Client: The target is a bacterial pyridoxamine 5'-phosphate oxidase N-terminal domain-containing protein.

Target sequence: MAILTNEMKDMVANFQCFIGTVSKDGVQNIGPKRSTRVLDDETLIFNEGTGGTTYQNILDGSNVVIAVVNRDLPDGFRFIGKPEVQTSGEIYDKAAALSEKNGMRPPKAVVLIHIEEIHSLKPGPMAGKKIS

Starting minibinder, 90 residues: PSEEQKKENLALAQELFKAVQAFQIKNGIFAFDPEEDKSFIEDAAKIADKGRLTRENLAAMLKEYQGMTDKDVEKFYKYAPGLLDKVLNN

A model of the two together, with the target as the first chain:
Amino acid sequence: MAILTNEMKDMVANFQCFIGTVSKDGVQNIGPKRSTRVLDDETLIFNEGTGGTTYQNILDGSNVVIAVVNRDLPDGFRFIGKPEVQTSGEIYDKAAALSEKNGMRPPKAVVLIHIEEIHSLKPGPMAGKKIS
Amino acid sequence: PSEEQKKENLALAQELFKAVQAFQIKNGIFAFDPEEDKSFIEDAAKIADKGRLTRENLAAMLKEYQGMTDKDVEKFYKYAPGLLDKVLNN
Repeated sequence: MAILTNEMKDMVANFQCFIGTVSKDGVQNIGPKRSTRVLDDETLIFNEGTGGTTYQNILDGSNVVIAVVNRDLPDGFRFIGKPEVQTSGEIYDKAAALSEKNGMRPPKAVVLIHIEEIHSLKPGPMAGKKIS
Repeated sequence: PSEEQKKENLALAQELFKAVQAFQIKNGIFAFDPEEDKSFIEDAAKIADKGRLTRENLAAMLKEYQGMTDKDVEKFYKYAPGLLDKVLNN
């Protein structure tokens, strides 16, 4: 299990995360997941509202890659992890309650990403290499 | 709220969405799920119908549905201050 540093957590909080998955037929998909955030030091989480391609690929067994970059520094990270879909339970209930408190409909699910590897995307000798 | 007020709230939510989309284009923010755009408009109008639209819950919707970070939201509020006043004070 890889451990998120404060720098990585700040990057996730301040920049869009793009999430990659693959269908069971090998078709790649990548796109933003807007609620992507840190759940704990080993886990990212996002809300699933629509059940689109990313979500369907995950239900079909896809692992997840997440990229986040800051072009100004520059810096960036790639997270590789295993997804866990929850439609009930304490973590789901907390996310749904927060959505409803803010007047939004509850999510269809929450998706936990259990991080296995972290790669640097910073230009230089470590670019593309596993750092955790 | 009256049917007239509900129509006005929906129109304001649609106007808000158009400003959000213009801001996203200008600032390179990617959001490309039409169903979440619908959810944004519908939830914003529904909260406005209840008289409960605040800066806090609008910020949550912008982040959840429209791909904004906290920094994006603060920049957006400066981008459309007249519209924000109208939406939050209606």

Consultant: All structures and binding outcomes here are computed predictions, and none has been checked by experiment.

Client: What does Asp43Glu do in the binder's second helix?

Consultant: Predicted affinity falls sharply. Asp43 lies against target Met104, hydrogen-bonds to the backbone of target Arg105 and forms a salt bridge with that arginine's side chain. With glutamate, the binder has no reliable placement on the target. The charge is unchanged, so the extra methylene probably carries the carboxylate beyond where it can make both polar contacts.

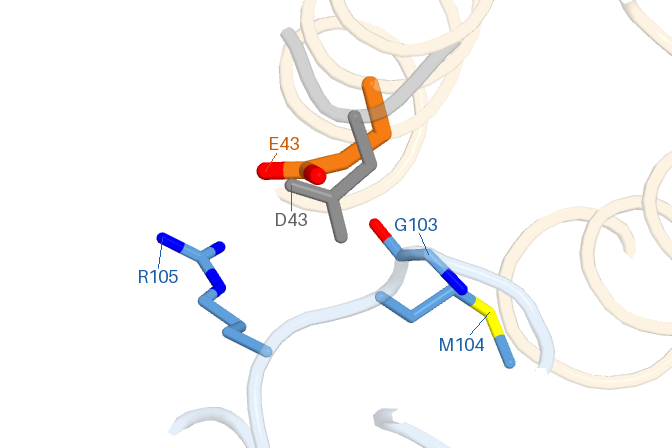
Asp43Glu, with the old side chain in gray, the new one in orange, and target Gly103, Met104 and Arg105 in blue. The close-ups each come from a single predicted structure, whose polar contacts are dashed; some don't hold up in repeat predictions, and the text doesn't count them.

Client: And Asp43Gln at the same position?

Consultant: This variant is also predicted to bind far worse, and its docking is uncertain. Glutamine adds the same length and removes the charge that pairs with target Arg105, either of which could matter. Asp43 stays.

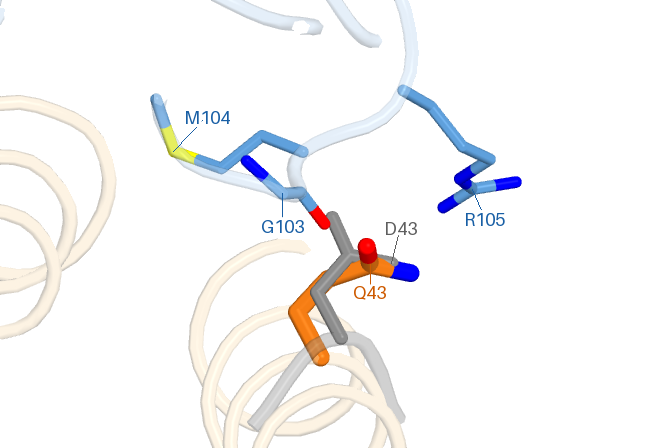
Asp43Gln beside target Gly103, Met104 and Arg105.

Client: How does Lys63Glu fare in the third helix?

Consultant: Predicted affinity is about the same, so the mutation is not kept. Lysine and glutamate both only graze target Arg34, which may be why reversing the charge matters so little. Binder Tyr65 picks up a contact with that arginine, to no evident benefit.

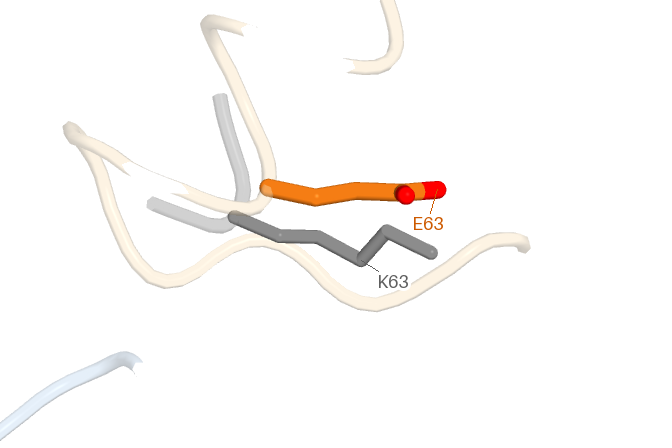
Lys63Glu, with no target residue near enough to be drawn.

Client: What about Phe30Asn, in the loop before the second helix?

Consultant: It is predicted to bind worse. Phe30 rests against target Phe18 and makes a backbone hydrogen bond to target Gln16. Asparagine loses the bond and hardly reaches the ring. Binder Phe32 also leaves target Pro32, and binder Asp33 and Glu36 let go of target Thr50. New links from binder Ala31 and Asp37 to target Arg34 do not compensate, which suggests that Phe30 helps seat the whole loop.

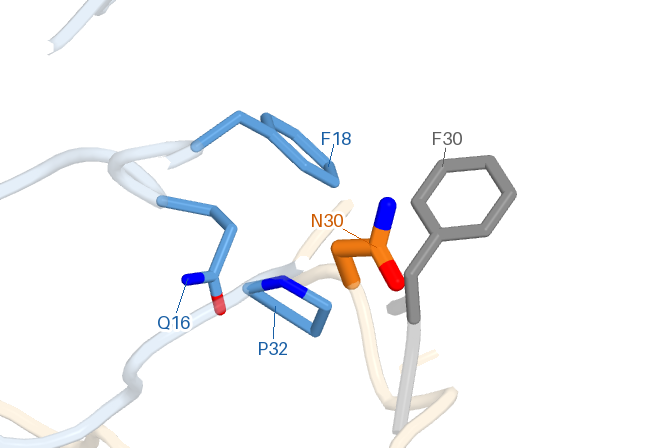
Phe30Asn with target Gln16, Phe18 and Pro32.

Client: What happens with Asn57Leu in the third helix?

Consultant: There is a large fall in predicted affinity. Asn57 sits against target Asn102, while the leucine variant yields no trustworthy complex. A polar amide may suit that neighbor better than a branched hydrocarbon, but this contact alone does not explain so large a loss.

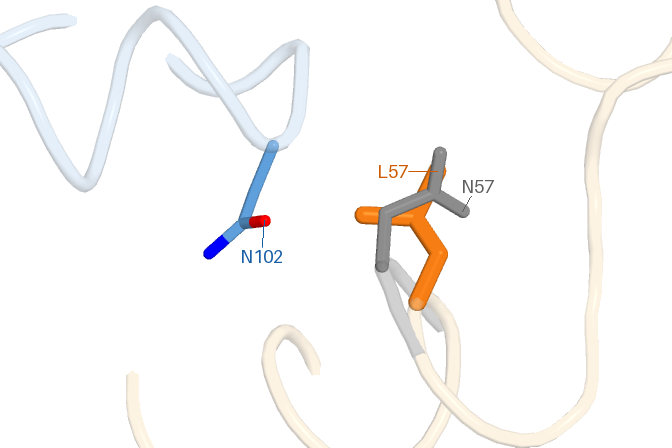
Asn57Leu next to target Asn102.

Client: And Glu36Lys in the second helix?

Consultant: The variant is predicted to bind much worse. Glu36 forms a salt bridge with target Arg34 and also touches target Thr50. With lysine, no dependable binding arrangement emerges. The likely cause is that attraction to the arginine turns into repulsion.

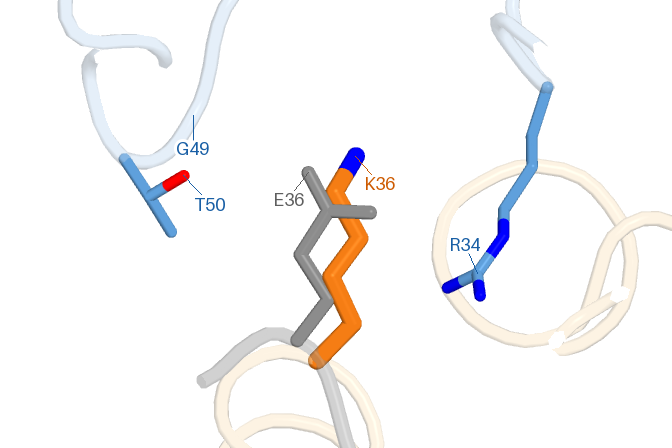
Glu36Lys with target Arg34, Gly49 and Thr50.

Client: Back in the loop, what does Phe30Tyr give?

Consultant: Predicted affinity falls. Tyrosine gives up the contacts with target Gln16 and Phe18 and merely brushes target Arg34. Binder Asp33 and Glu36 again lose target Thr50. Binder Asp37 gains a salt bridge to target Arg34, but binder Lys46 comes near the like charge of target Arg105. An aromatic ring is apparently not enough, and the added hydroxyl may fit poorly in this nonpolar spot.

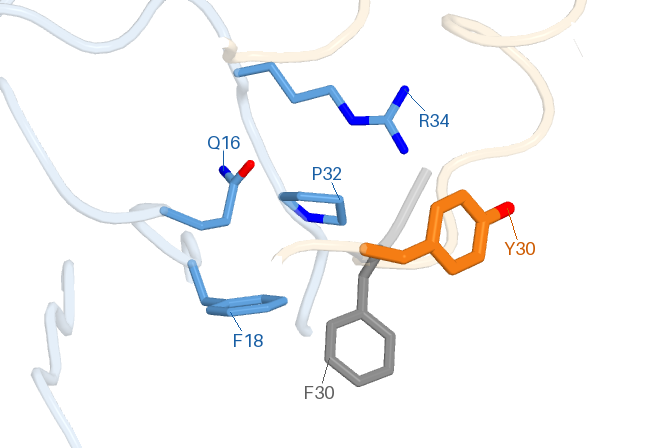
Phe30Tyr among target Gln16, Phe18, Pro32 and Arg34.

Client: How about Phe30Gln?

Consultant: That one is predicted to bind far worse. The binder can no longer be placed with confidence, so there are no new contacts to interpret. As with asparagine, a polar amide seems a poor partner for target Phe18.

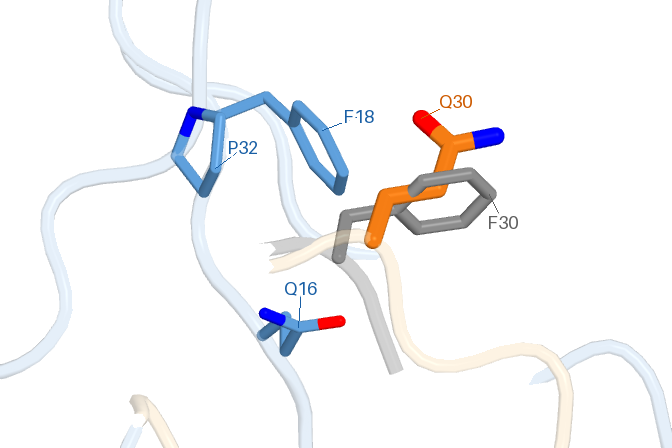
Phe30Gln, with the variant laid onto the earlier design's pose, beside target Gln16, Phe18 and Pro32.

Client: And Phe30Met?

Consultant: Predicted affinity holds roughly level. Methionine preserves both the backbone hydrogen bond to target Gln16 and the packing against target Phe18. Taken together, the substitutions suggest that this position needs a sizable nonpolar side chain, which need not be aromatic. With no clear gain, Phe30 remains.

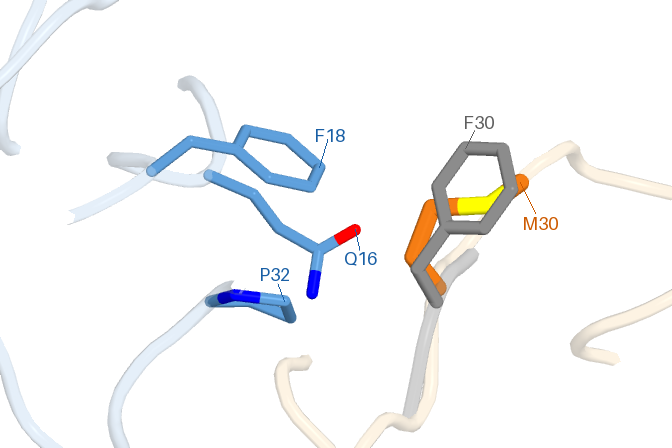
Phe30Met with target Gln16, Phe18 and Pro32.

Client: What does Glu56Gln do in the third helix?

Consultant: It leaves predicted binding essentially unchanged and is not carried forward. Either side chain makes only a glancing contact with target Asn102, so the charge here seems to contribute little.

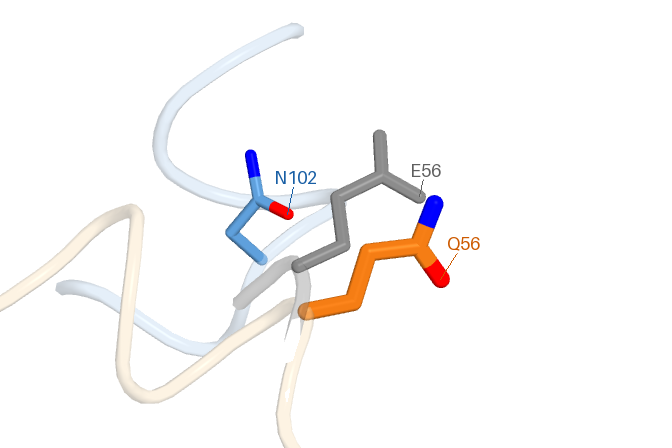
Glu56Gln near target Asn102.

Client: And Gln66Asp, farther along that helix?

Consultant: The variant is predicted to bind about as well as before, so Gln66 stays. Glutamine only skims target Arg34, and aspartate makes no consistent contact with the target. Simply putting an acid in an arginine's neighborhood does not appear to help.

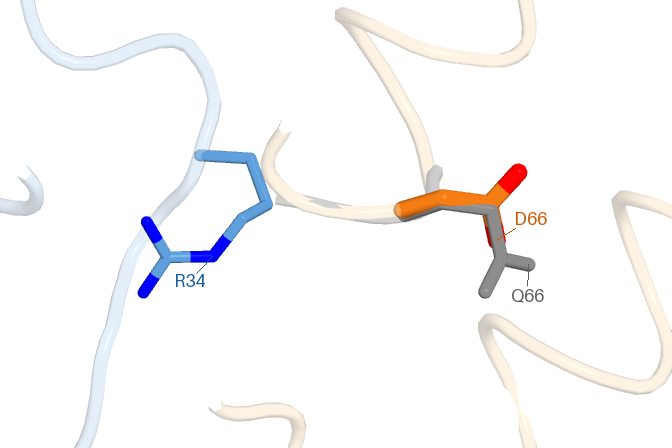
Gln66Asp near target Arg34.

Client: What comes of Asp43Leu in the second helix?

Consultant: Predicted affinity falls steeply, and the complex has no convincing arrangement. Leucine could in principle lie against target Met104, but its side chain can make neither of aspartate's polar bonds to target Arg105. Given the glutamate and glutamine results, the position probably needs both a negative charge and a short reach.

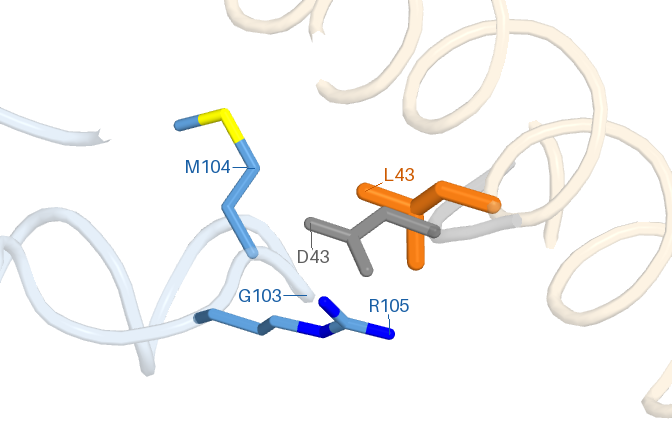
Asp43Leu beside target Gly103, Met104 and Arg105.

Client: How does Asp33Leu do in the loop?

Consultant: It is predicted to bind worse, so the starting sequence is still the best design so far. Asp33 hydrogen-bonds to target Thr50, whereas leucine loses that bond and just grazes target Pro32. Binder Phe32 comes away from target Pro32, and binder Glu36 from target Thr50. A new salt bridge between binder Glu56 and target Lys101 does not offset this. The hydrogen bond plausibly helps hold the loop in place.

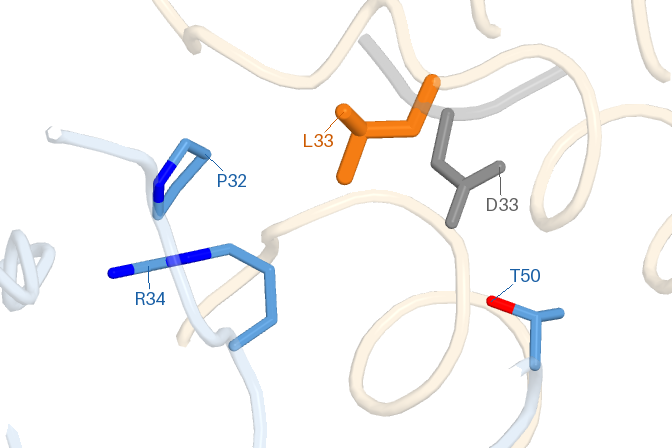
Asp33Leu with target Pro32, Arg34 and Thr50.

Client: What about Ser39Asn in the second helix?

Consultant: Predicted affinity rises, and this variant becomes the best design so far. Serine and asparagine both hydrogen-bond to target Arg105 and lie against it, so the contacts do not explain the gain. The longer amide may simply meet the arginine at a better distance or angle.

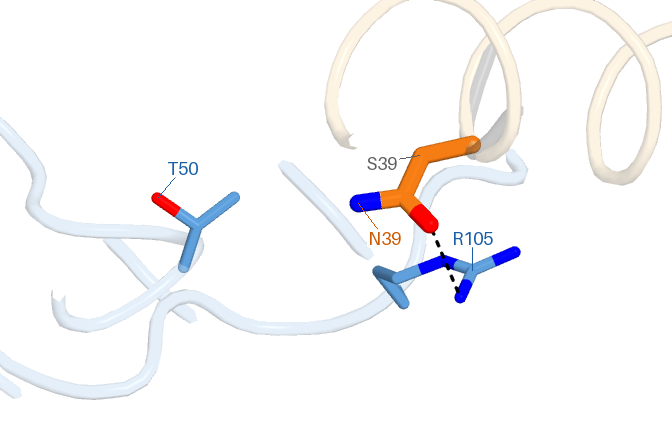
Ser39Asn with target Thr50 and Arg105.

Client: With Asn39 in place, what does Tyr65Glu do in the third helix?

Consultant: The variant is predicted to bind better, and the mutation is kept. In the Ser39Asn design, Tyr65 only leans on target Met104. Glutamate retains that contact and makes a backbone hydrogen bond to target Arg34, a bond that tyrosine also has in the starting design. Binder Phe32 now reaches target Ile30, binder Glu64 trades its contact with target Asn47 for a hydrogen bond to target Ser99, and binder Glu36 loses target Thr50. Extra negative charge may suit the target's nearby arginines, though Glu65 shows no salt bridge, and the surrounding shifts could also contribute.

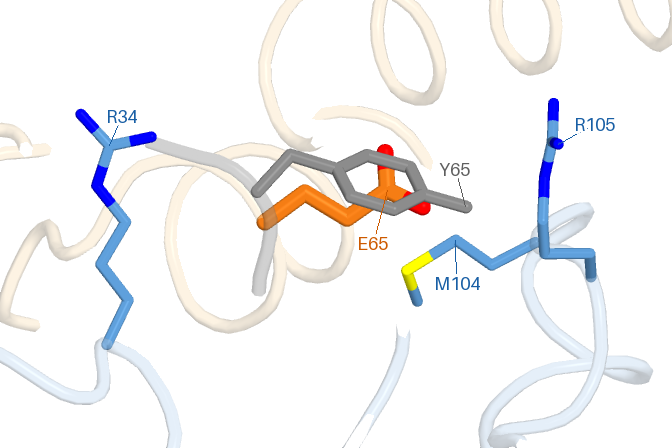
Tyr65Glu with target Arg34, Met104 and Arg105.

Client: On top of those two mutations, what is the effect of Phe32Asp in the loop?

Consultant: Predicted affinity rises over the best design so far, and this mutation is carried forward too. Binder Phe32 covers target Ile30, Gly31 and Pro32, while aspartate touches just the latter two. No new bond at this position accounts for the gain. Perhaps a smaller residue lets the loop settle more comfortably, or its charge suits a site that includes target Arg34.

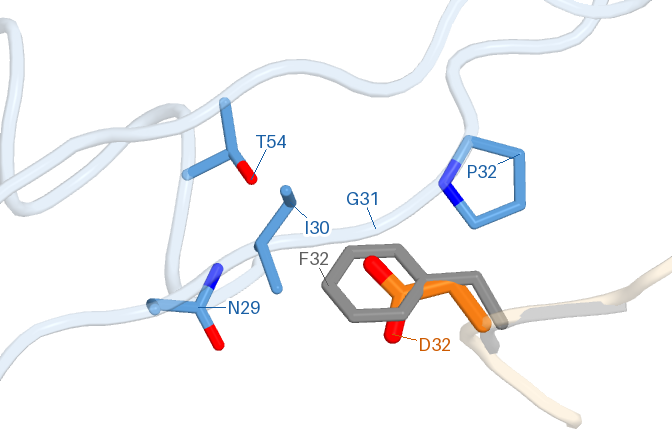
Phe32Asp with target Asn29, Ile30, Gly31, Pro32 and Thr54.

Client: Which design is best overall?

Consultant: The one combining Ser39Asn, Tyr65Glu and Phe32Asp, which is predicted to bind far better than the starting design.

Its sequence: PSEEQKKENLALAQELFKAVQAFQIKNGIFADDPEEDKNFIEDAAKIADKGRLTRENLAAMLKEEQGMTDKDVEKFYKYAPGLLDKVLNN

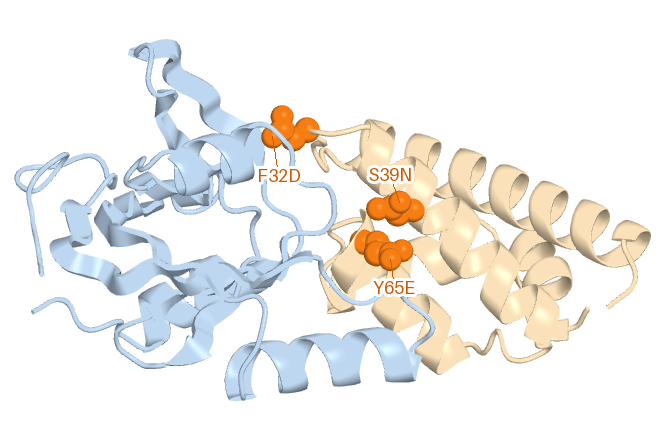
The whole final complex, with the target in pale blue, the binder in pale orange, and the side chains changed by Phe32Asp, Ser39Asn and Tyr65Glu as orange spheres.

Client: What does this target want from a binder?

Consultant: The predictions favor well-placed acidic and polar side chains around the target's Arg105 and Arg34. At target Arg105, binder Asp43 supplies a short carboxylate that engages both backbone and side chain, Glu42 adds a salt bridge, and asparagine is preferred over serine at position 39. Target Arg34 pairs with binder Glu36 and Asp37 in the final model and takes a backbone hydrogen bond from Glu65.

In the binder's loop, they favor phenylalanine or methionine at position 30 against target Phe18, aspartate over phenylalanine at 32, and a hydrogen-bonding aspartate at 33 for target Thr50. On the third helix, Asn57 and Ala60 meet target Asn102, while Met61, Glu64 and Glu65 gather around target Met104. The roles of binder positions 37, 42, 60, 61 and 64 rest on modelled contacts alone, since no variant changes them.

The predictions argue against lengthening Asp43 or making it nonpolar, placing a positive charge at 36, putting an amide or a hydroxyl-bearing ring at 30, and using leucine at 33 or 57. The charge changes at the marginal binder positions 56, 63 and 66 make little predicted difference, so negative charge seems useful mainly where the residue sits firmly against the target.